# Fitting a nanobody to a helix-hairpin-helix protein

The target is a helix-hairpin-helix domain-containing protein from Verrucomicrobiaceae, possibly just one domain of it: MIVTGESALYHRQPAEQAGPGRIDINFGSQQELESLPGIGPVLAKAIMAARPFSSVEDLVRVRGVGSTQVEKLRPLIKAGRGRRSVDLR

The starting binder is a 121-residue nanobody: EVQLVESGGGLVQAGGSLRLSCAASGRTSSILFIGWFRQAPGKERTFVARILGRGGSTYYADSVKGRFTISRDNAKNTVYLQMNSLKPEDTAIYYCAALDLRFGDGEFNYWGQGTQVTVSS

A model of the two together, with the target as the first chain:
């Protein structure tokens, strides 16, 4: 059987399964937020303090996060609406 | 470049356990997620589990939640998938994959060769 490790052949996840590759800006831990490009501890805490967000675009309300930053983050984040447990730092 | 090498697959009876390993090497500092996908015979490849590249936060497909555990050994740069209470429907080729922030596209960009898991009833 041919293993596809050398090629990028894999089944693309449906849009509803974006969770594998996305961090939730409403429920993600500080550790998860700090893993995002351009998001350090200060911005991660500011994001947590401004929750909830109605959309990923709503991140622009956070001082230090502009629309250019939001567009870079868009493929990596989602704005979940349900509650779930938040991991400790 | 990043290289991922899976190991630990094999034949196991239903109800049994296996632990898969994914050894990562190369320029891994920009990896956001390392995870596992699987492809059953005649089926599409599907997500199983992923963990932050630096460890910690995990996320699981509903079909494996409670039975599979993903973890990371930072010292060995190795990600594990502990598979318990295995069922025949878990039979698949299991692939390790990594999402690299340098690509900026939110997709898993690096893939291993795969390791076969066969669960007999």
């Amino acid at each position: 059987m041919i293993v596809t490790g050398e090629s990028a052949l894999y089944h693309r996840q449906p849009a509803e399964q974006a969770g594998p590759g996305r961090i939730d800006i409403n429920f993600g831990s500080q550790q998860e937020l700090e893993s995002l490009p351009g998001i350090g501890p200060v911005l991660a805490k500011a994001i947590m303090a401004a929750r909830p967000f109605s959309s990923v675009e709503d991140l622009v309300r956070v001082r230090g996060v502009g629309s250019t930053q939001v567009e870079k983050l868009r493929p990596l984040i989602k704005a979940g609406r349900g509650r779930r447990s938040v991991d400790l730092r | 470049e990043v290289q991922l090498v899976e190991s630990g697959g094999g034949l196991v009876q239903a109800g049994g356990s296996l632990r898969l390993s994914c050894a990562a090497s190369g320029r891994t500092s920009s990896i956001l997620f390392i995870g596992w996908f699987r492809q059953a015979p005649g089926k599409e490849r599907t997500f199983v589990a992923r963990i932050l590249g630096r460890g910690g936060s995990t996320y699981y497909a509903d079909s494996v939640k409670g039975r599979f555990t993903i973890s990371r050994d930072n010292a060995k740069n190795t990600v594990y998938l502990q598979m318990n209470s295995l069922k025949p429907e878990d039979t698949a080729i299991y692939y390790c994959a990594a999402l690299d922030l340098r690509f900026g596209d939110g997709e898993f960009n690096y893939w291993g060769q795969g390791t076969q898991v066969t669960v007999s009833s």

The target's site combines loop residues, including Pro20, Gly21, Arg22, Ile23 and Pro37, with helical ones, including Gln31, Glu32, Glu34, Ser35, Pro75 and Leu76. The nanobody meets it with its binding loops, CDR1 to CDR3, and some framework. All mutations are in the nanobody, numbered sequentially rather than by an antibody scheme.

Every structure and outcome here is computed, and none has been tested experimentally.

## The loops across the site

Problem: What is the verdict on leucine 32 to serine, arginine 54 to glutamine and aspartate 105 to tryptophan?

Solution: Strongly detrimental, by prediction. The candidate has no reliable docked position. Leu32 rests against target Ile23 and Ser35, while the other two only graze the target. Losing that hydrophobic cover may matter, but the mutations cannot be separated.

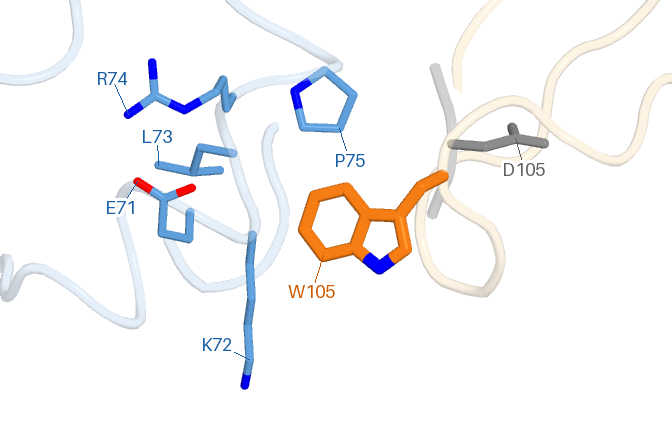
Aspartate 105 to tryptophan, overlaid on the earlier pose near target Arg74 and Pro75, with the old side chain gray, the new orange and the target blue. In every panel, a dashed line is a polar contact in that particular model; a bond that most other predictions lack is treated as absent in the text.

Problem: Does arginine 50 to histidine make the binder stick better?

Solution: No, predicted binding is far worse. Arg50 hydrogen-bonds to the backbone of target Pro20 and forms a salt bridge with target Glu32. Histidine, shorter and mostly uncharged, probably cannot span both, and the docking becomes uncertain.

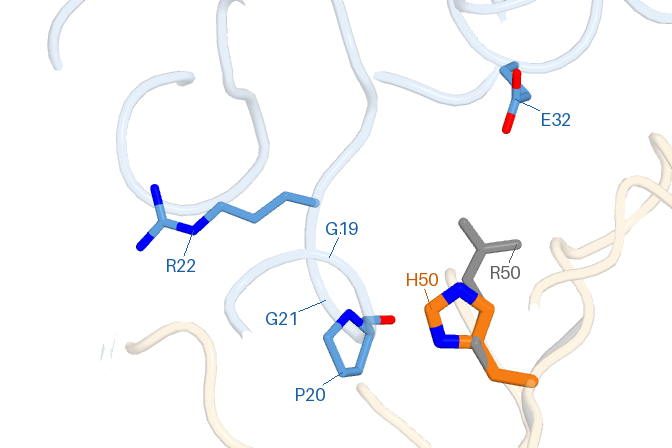
Arginine 50 to histidine, overlaid on the earlier pose near target Pro20 and Glu32.

Problem: After isoleucine 34 to methionine, glycine 53 to serine and serine 57 to threonine, how does the candidate compare with the running best?

Solution: It is expected to bind far worse, with no dependable pose. Only Ser57 has a steady contact beforehand, hydrogen-bonding to target Glu32. Threonine keeps a hydroxyl, so the contacts alone do not explain the drop.

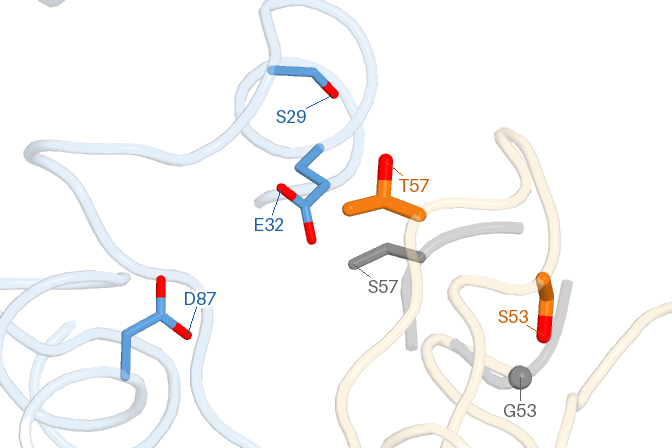
Serine 57 to threonine and glycine 53 to serine, with target Ser29 and Glu32.

## CDR3 and the target's prolines

Problem: Does glycine 106 to phenylalanine hurt or help?

Solution: It hurts predicted binding badly. Gly106 just brushes target Pro75 and Leu76, and the candidate finds no convincing placement. The ring may lack room, or the loop may need glycine's flexibility.

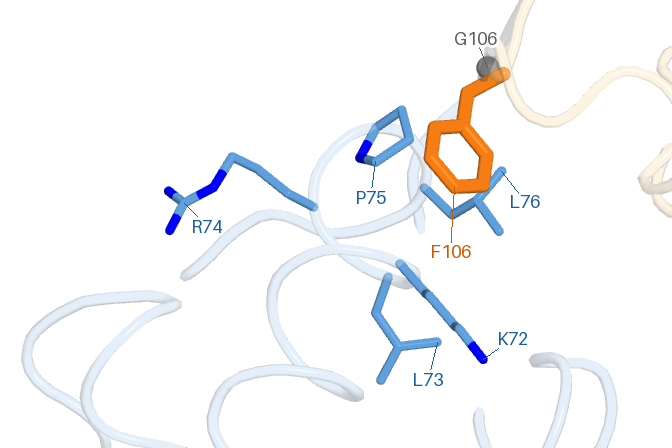
Glycine 106 to phenylalanine, overlaid on the earlier pose near target Pro75 and Leu76.

Problem: Is the binder improved by leucine 101 to proline?

Solution: It appears not; modeled binding worsens. Proline touches target Pro37 and Leu76 just as leucine does, but the pose shifts. Its rigid ring may bend CDR3 or fill this hydrophobic patch less well.

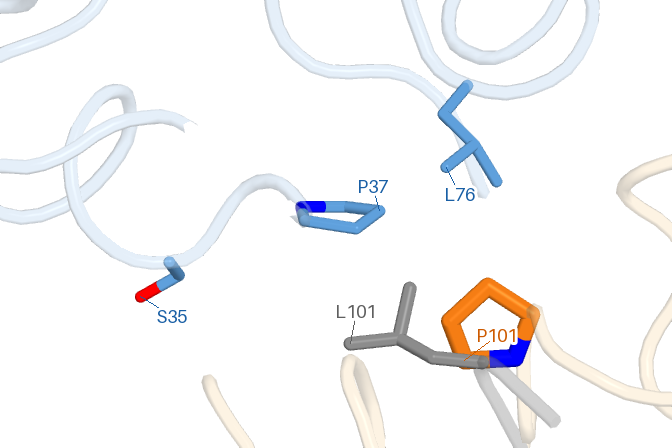
Leucine 101 to proline, with target Pro37 and Leu76.

Problem: What does phenylalanine 108 to tryptophan do to binding?

Solution: It impairs predicted binding. The larger ring trades target Pro20 for Gly21, and the binder moves. Arg50 loses its hold on target Pro20, and Tyr59 leaves target Gly19, suggesting that extra bulk unsettles the neighbors.

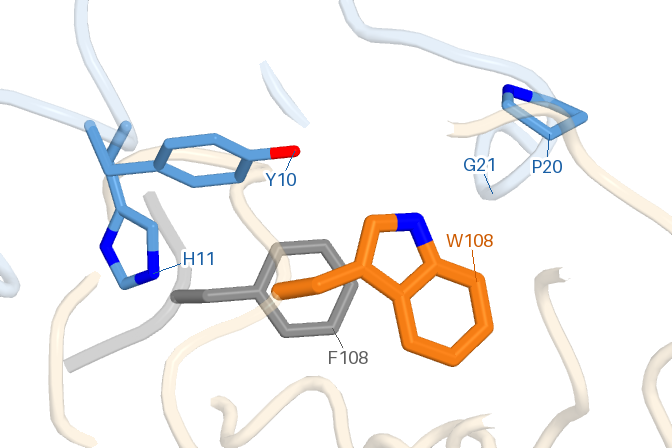
Phenylalanine 108 to tryptophan, with target Pro20 and Gly21.

## CDR2, the Gln31 helix and the surrounding contacts

Problem: What is the verdict on glycine 56 to asparagine?

Solution: Beneficial, by prediction, and this candidate becomes the running best. Gly56 hardly reaches target Gln31, whereas Asn56 hydrogen-bonds to it through the binder's backbone. The pose shifts and Gly55 gives up its equivalent bond, so the gain may reflect a better-seated loop.

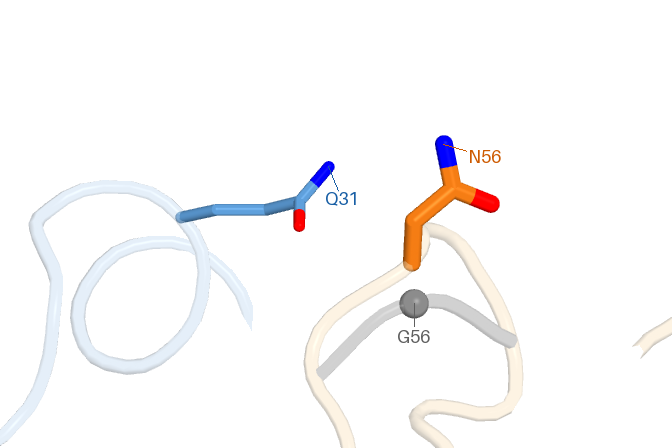
Glycine 56 to asparagine, with target Gln31.

Problem: Does leucine 52 to phenylalanine tighten the binder's grip?

Solution: No, computed binding is much worse, without a trustworthy pose. Leu52 nestles against target Gln31 and Glu32, where a broad, rigid ring probably fits poorly.

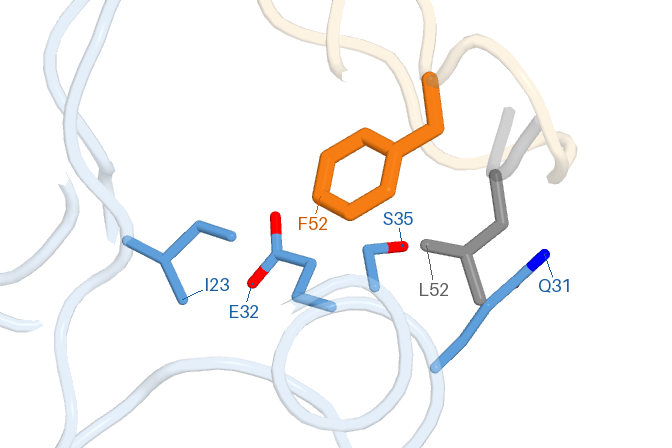
Leucine 52 to phenylalanine, with target Gln31, Glu32 and Ser35.

Problem: With leucine 32 to histidine, leucine 101 to lysine and glycine 104 to proline, how does the candidate compare with the running best?

Solution: It is predicted to bind far worse and has no settled placement. Polar side chains replace the leucines covering target Ile23, Ser35, Pro37 and Leu76, while proline stiffens the loop near target Pro75. Any of these could contribute.

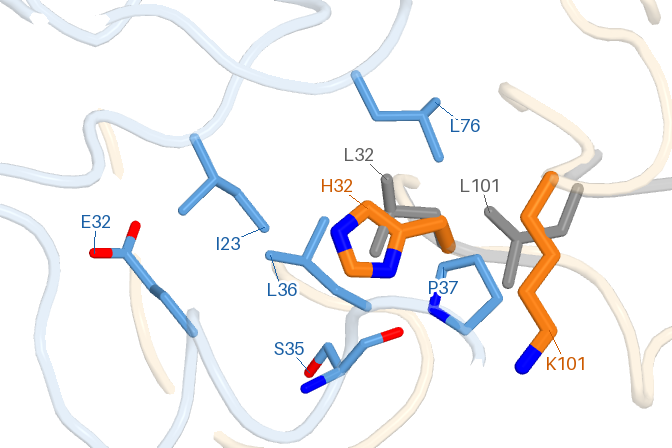
Leucine 32 to histidine and leucine 101 to lysine, overlaid on the earlier pose near target Ile23, Pro37 and Leu76.

Problem: Do leucine 52 to arginine, tyrosine 59 to proline and phenylalanine 108 to tyrosine hurt or help?

Solution: Together they severely hurt modeled binding, leaving the docking unresolved. The original residues lie against target Gln31 and Glu32, Ala18 and Gly19, and Pro20, respectively. Added polarity or a proline-distorted strand could be responsible.

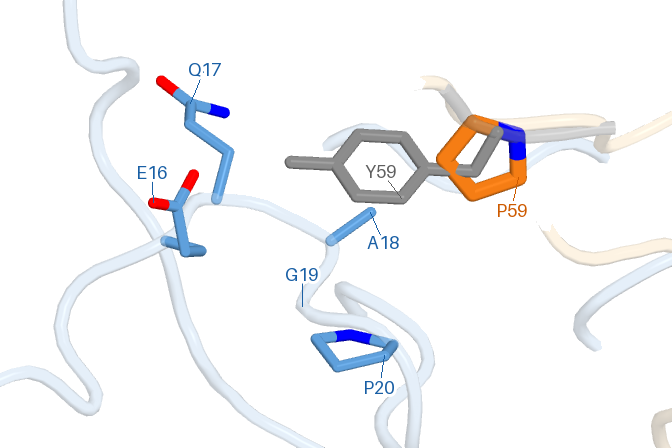
Tyrosine 59 to proline, overlaid on the earlier pose near target Ala18, Gly19 and Pro20.

Problem: Is the binder improved by glycine 55 to valine?

Solution: Apparently not; predicted binding worsens. Valine presses on target Gln31, which glycine only skims, and in the shifted pose Phe33 reaches target Arg22. But Leu52 and Asn56 lose target Gln31, and Arg50 loses its salt bridge. The new nonpolar contacts seem insufficient compensation.

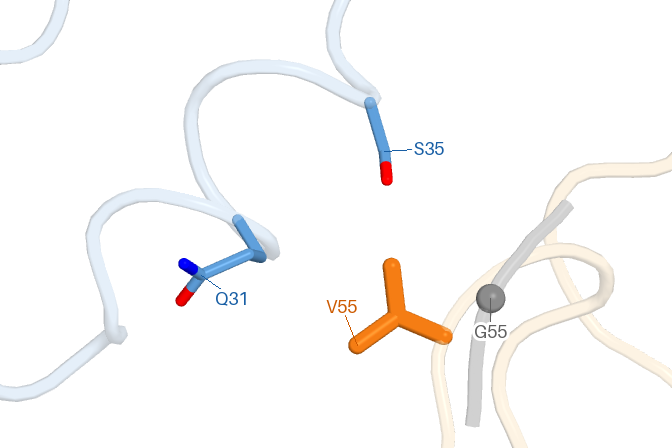
Glycine 55 to valine, with target Gln31 and Ser35.

Problem: What do arginine 54 to serine, asparagine 56 to aspartate and aspartate 105 to threonine do to binding?

Solution: They sharply impair computed binding. The pose moves, yet Asp56 keeps the backbone bond to target Gln31, and positions 54 and 105 remain marginal. The contacts offer little explanation, though a more negative CDR2 may sit badly beside target Glu32 and Glu34.

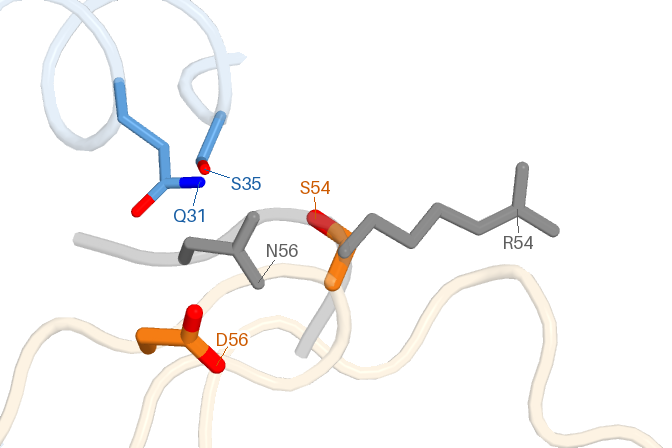
Asparagine 56 to aspartate and arginine 54 to serine, with target Gln31 and Ser35.

## Around target Gly21, Ile23 and Glu32

Problem: What is the verdict on phenylalanine 33 to tryptophan, arginine 50 to tyrosine and arginine 54 to aspartate?

Solution: Highly detrimental, by prediction, with no credible pose. Phe33 covers target Gly21 and Ile23, Arg50 pairs with target Glu32, and Arg54 grazes target Ser35. Removing positive charge near an acidic helix is a plausible cause, though not an isolated one.

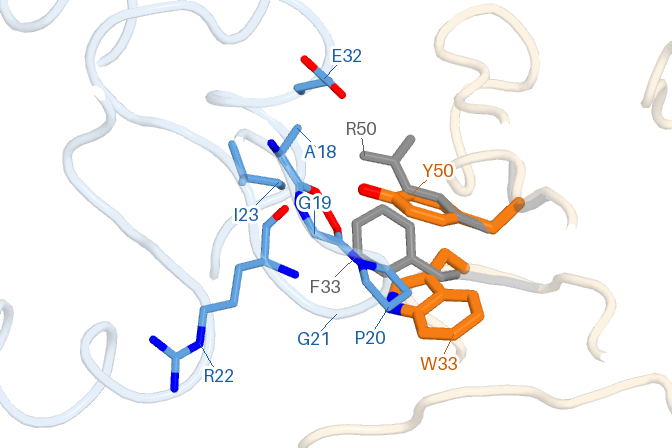
Phenylalanine 33 to tryptophan and arginine 50 to tyrosine, overlaid on the earlier pose near target Gly21, Ile23 and Glu32.

Problem: Does leucine 52 to isoleucine make the binder stick better?

Solution: No, it makes predicted binding worse. Isoleucine keeps target Glu32 but exchanges Gln31 for Ser35. The two side chains are equal in size, so shape appears to matter here.

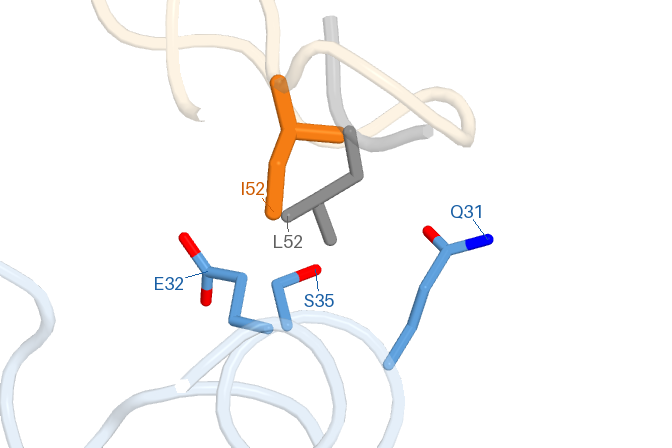
Leucine 52 to isoleucine, with target Gln31, Glu32 and Ser35.

Problem: After phenylalanine 33 to proline, arginine 50 to tyrosine and glycine 104 to serine, how does the candidate compare with the running best?

Solution: It is expected to bind far worse, and its placement is uncertain. It gives up the aromatic ring over target Gly21 and Ile23 and the charge facing target Glu32, and alters a light touch on target Pro75. Their separate costs are unknown.

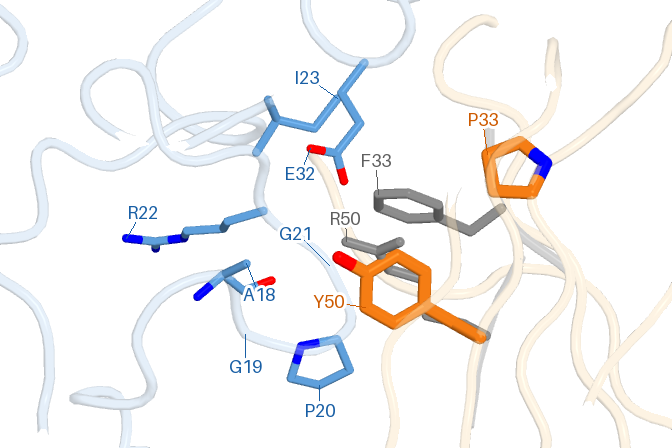
Arginine 50 to tyrosine and phenylalanine 33 to proline, overlaid on the earlier pose near target Gly21, Ile23 and Glu32.

Problem: Do phenylalanine 33 to tryptophan, glycine 55 to tyrosine and tyrosine 59 to serine hurt or help?

Solution: They help predicted binding, making this the running best. Trp33 keeps target Gly21 and Ile23, reaches Glu32 and hydrogen-bonds to the Gly21 backbone. Tyr55 leans on target Gln31 and hydrogen-bonds to target Glu34, which valine could not do. Ser59 leaves target Ala18 and Gly19 and only brushes Glu32.

As the pose shifts, Arg50 swaps its salt bridge for a bond to the backbone of target Arg22. Asn56 loses its backbone bond, and Ser57 lies less snugly against target Glu32. The new contacts plausibly outweigh these losses, but no single mutation can take credit.

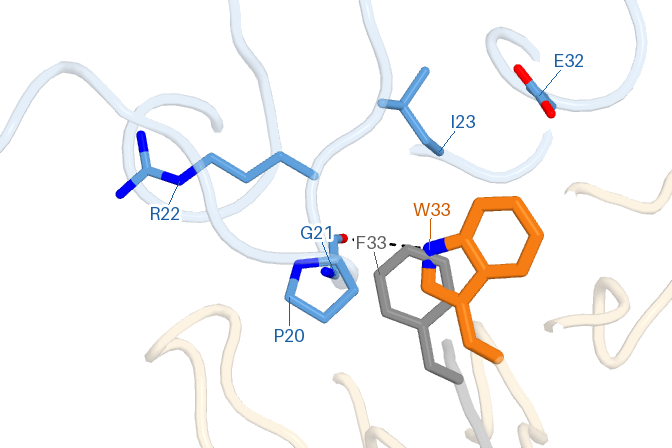
Phenylalanine 33 to tryptophan, with target Gly21, Ile23 and Glu32.

## The assembled interface

The best design overall carries Trp33, Tyr55, Asn56 and Ser59: EVQLVESGGGLVQAGGSLRLSCAASGRTSSILWIGWFRQAPGKERTFVARILGRYNSTSYADSVKGRFTISRDNAKNTVYLQMNSLKPEDTAIYYCAALDLRFGDGEFNYWGQGTQVTVSS

It is predicted to bind far better than the start, with moderate confidence in the modeled interface.

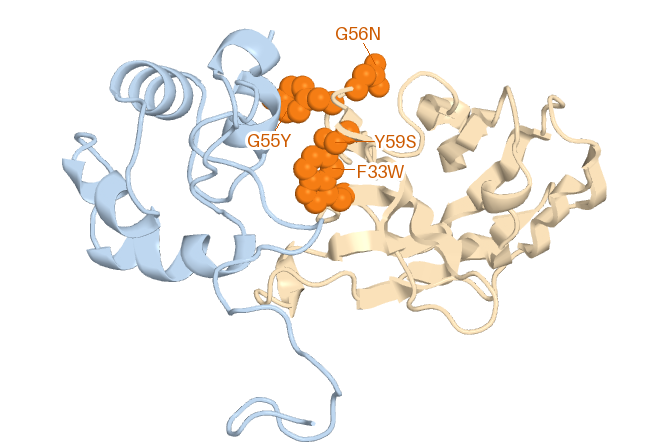
The whole final complex, with the target pale blue, the binder pale orange and the side chains that differ from the start as orange spheres.

Against the target's Pro20 to Ile23 loop, the predictions favor hydrophobic cover from Leu32, Phe37, Phe47, Leu99 and Phe108, plus hydrogen-bond donors for its backbone. Arg50 supplies these, joined by Trp33 in the best combination. Every candidate replacing Arg50 fares far worse, although its salt bridge appears dispensable.

Along the target's Gln31 helix, they favor leucine's shape at binder position 52, asparagine at 56, and hydroxyls on Ser57 and Tyr55 to meet target Glu32 and Glu34. Target Pro37 and Leu76 suit a leucine at 101.

They disfavor large rings at 52 and 106, tryptophan at 108, proline at 101 and valine at 55. On weaker evidence from combined mutations, they also argue against making Leu32 or Leu101 polar, or adding negative charge to CDR2.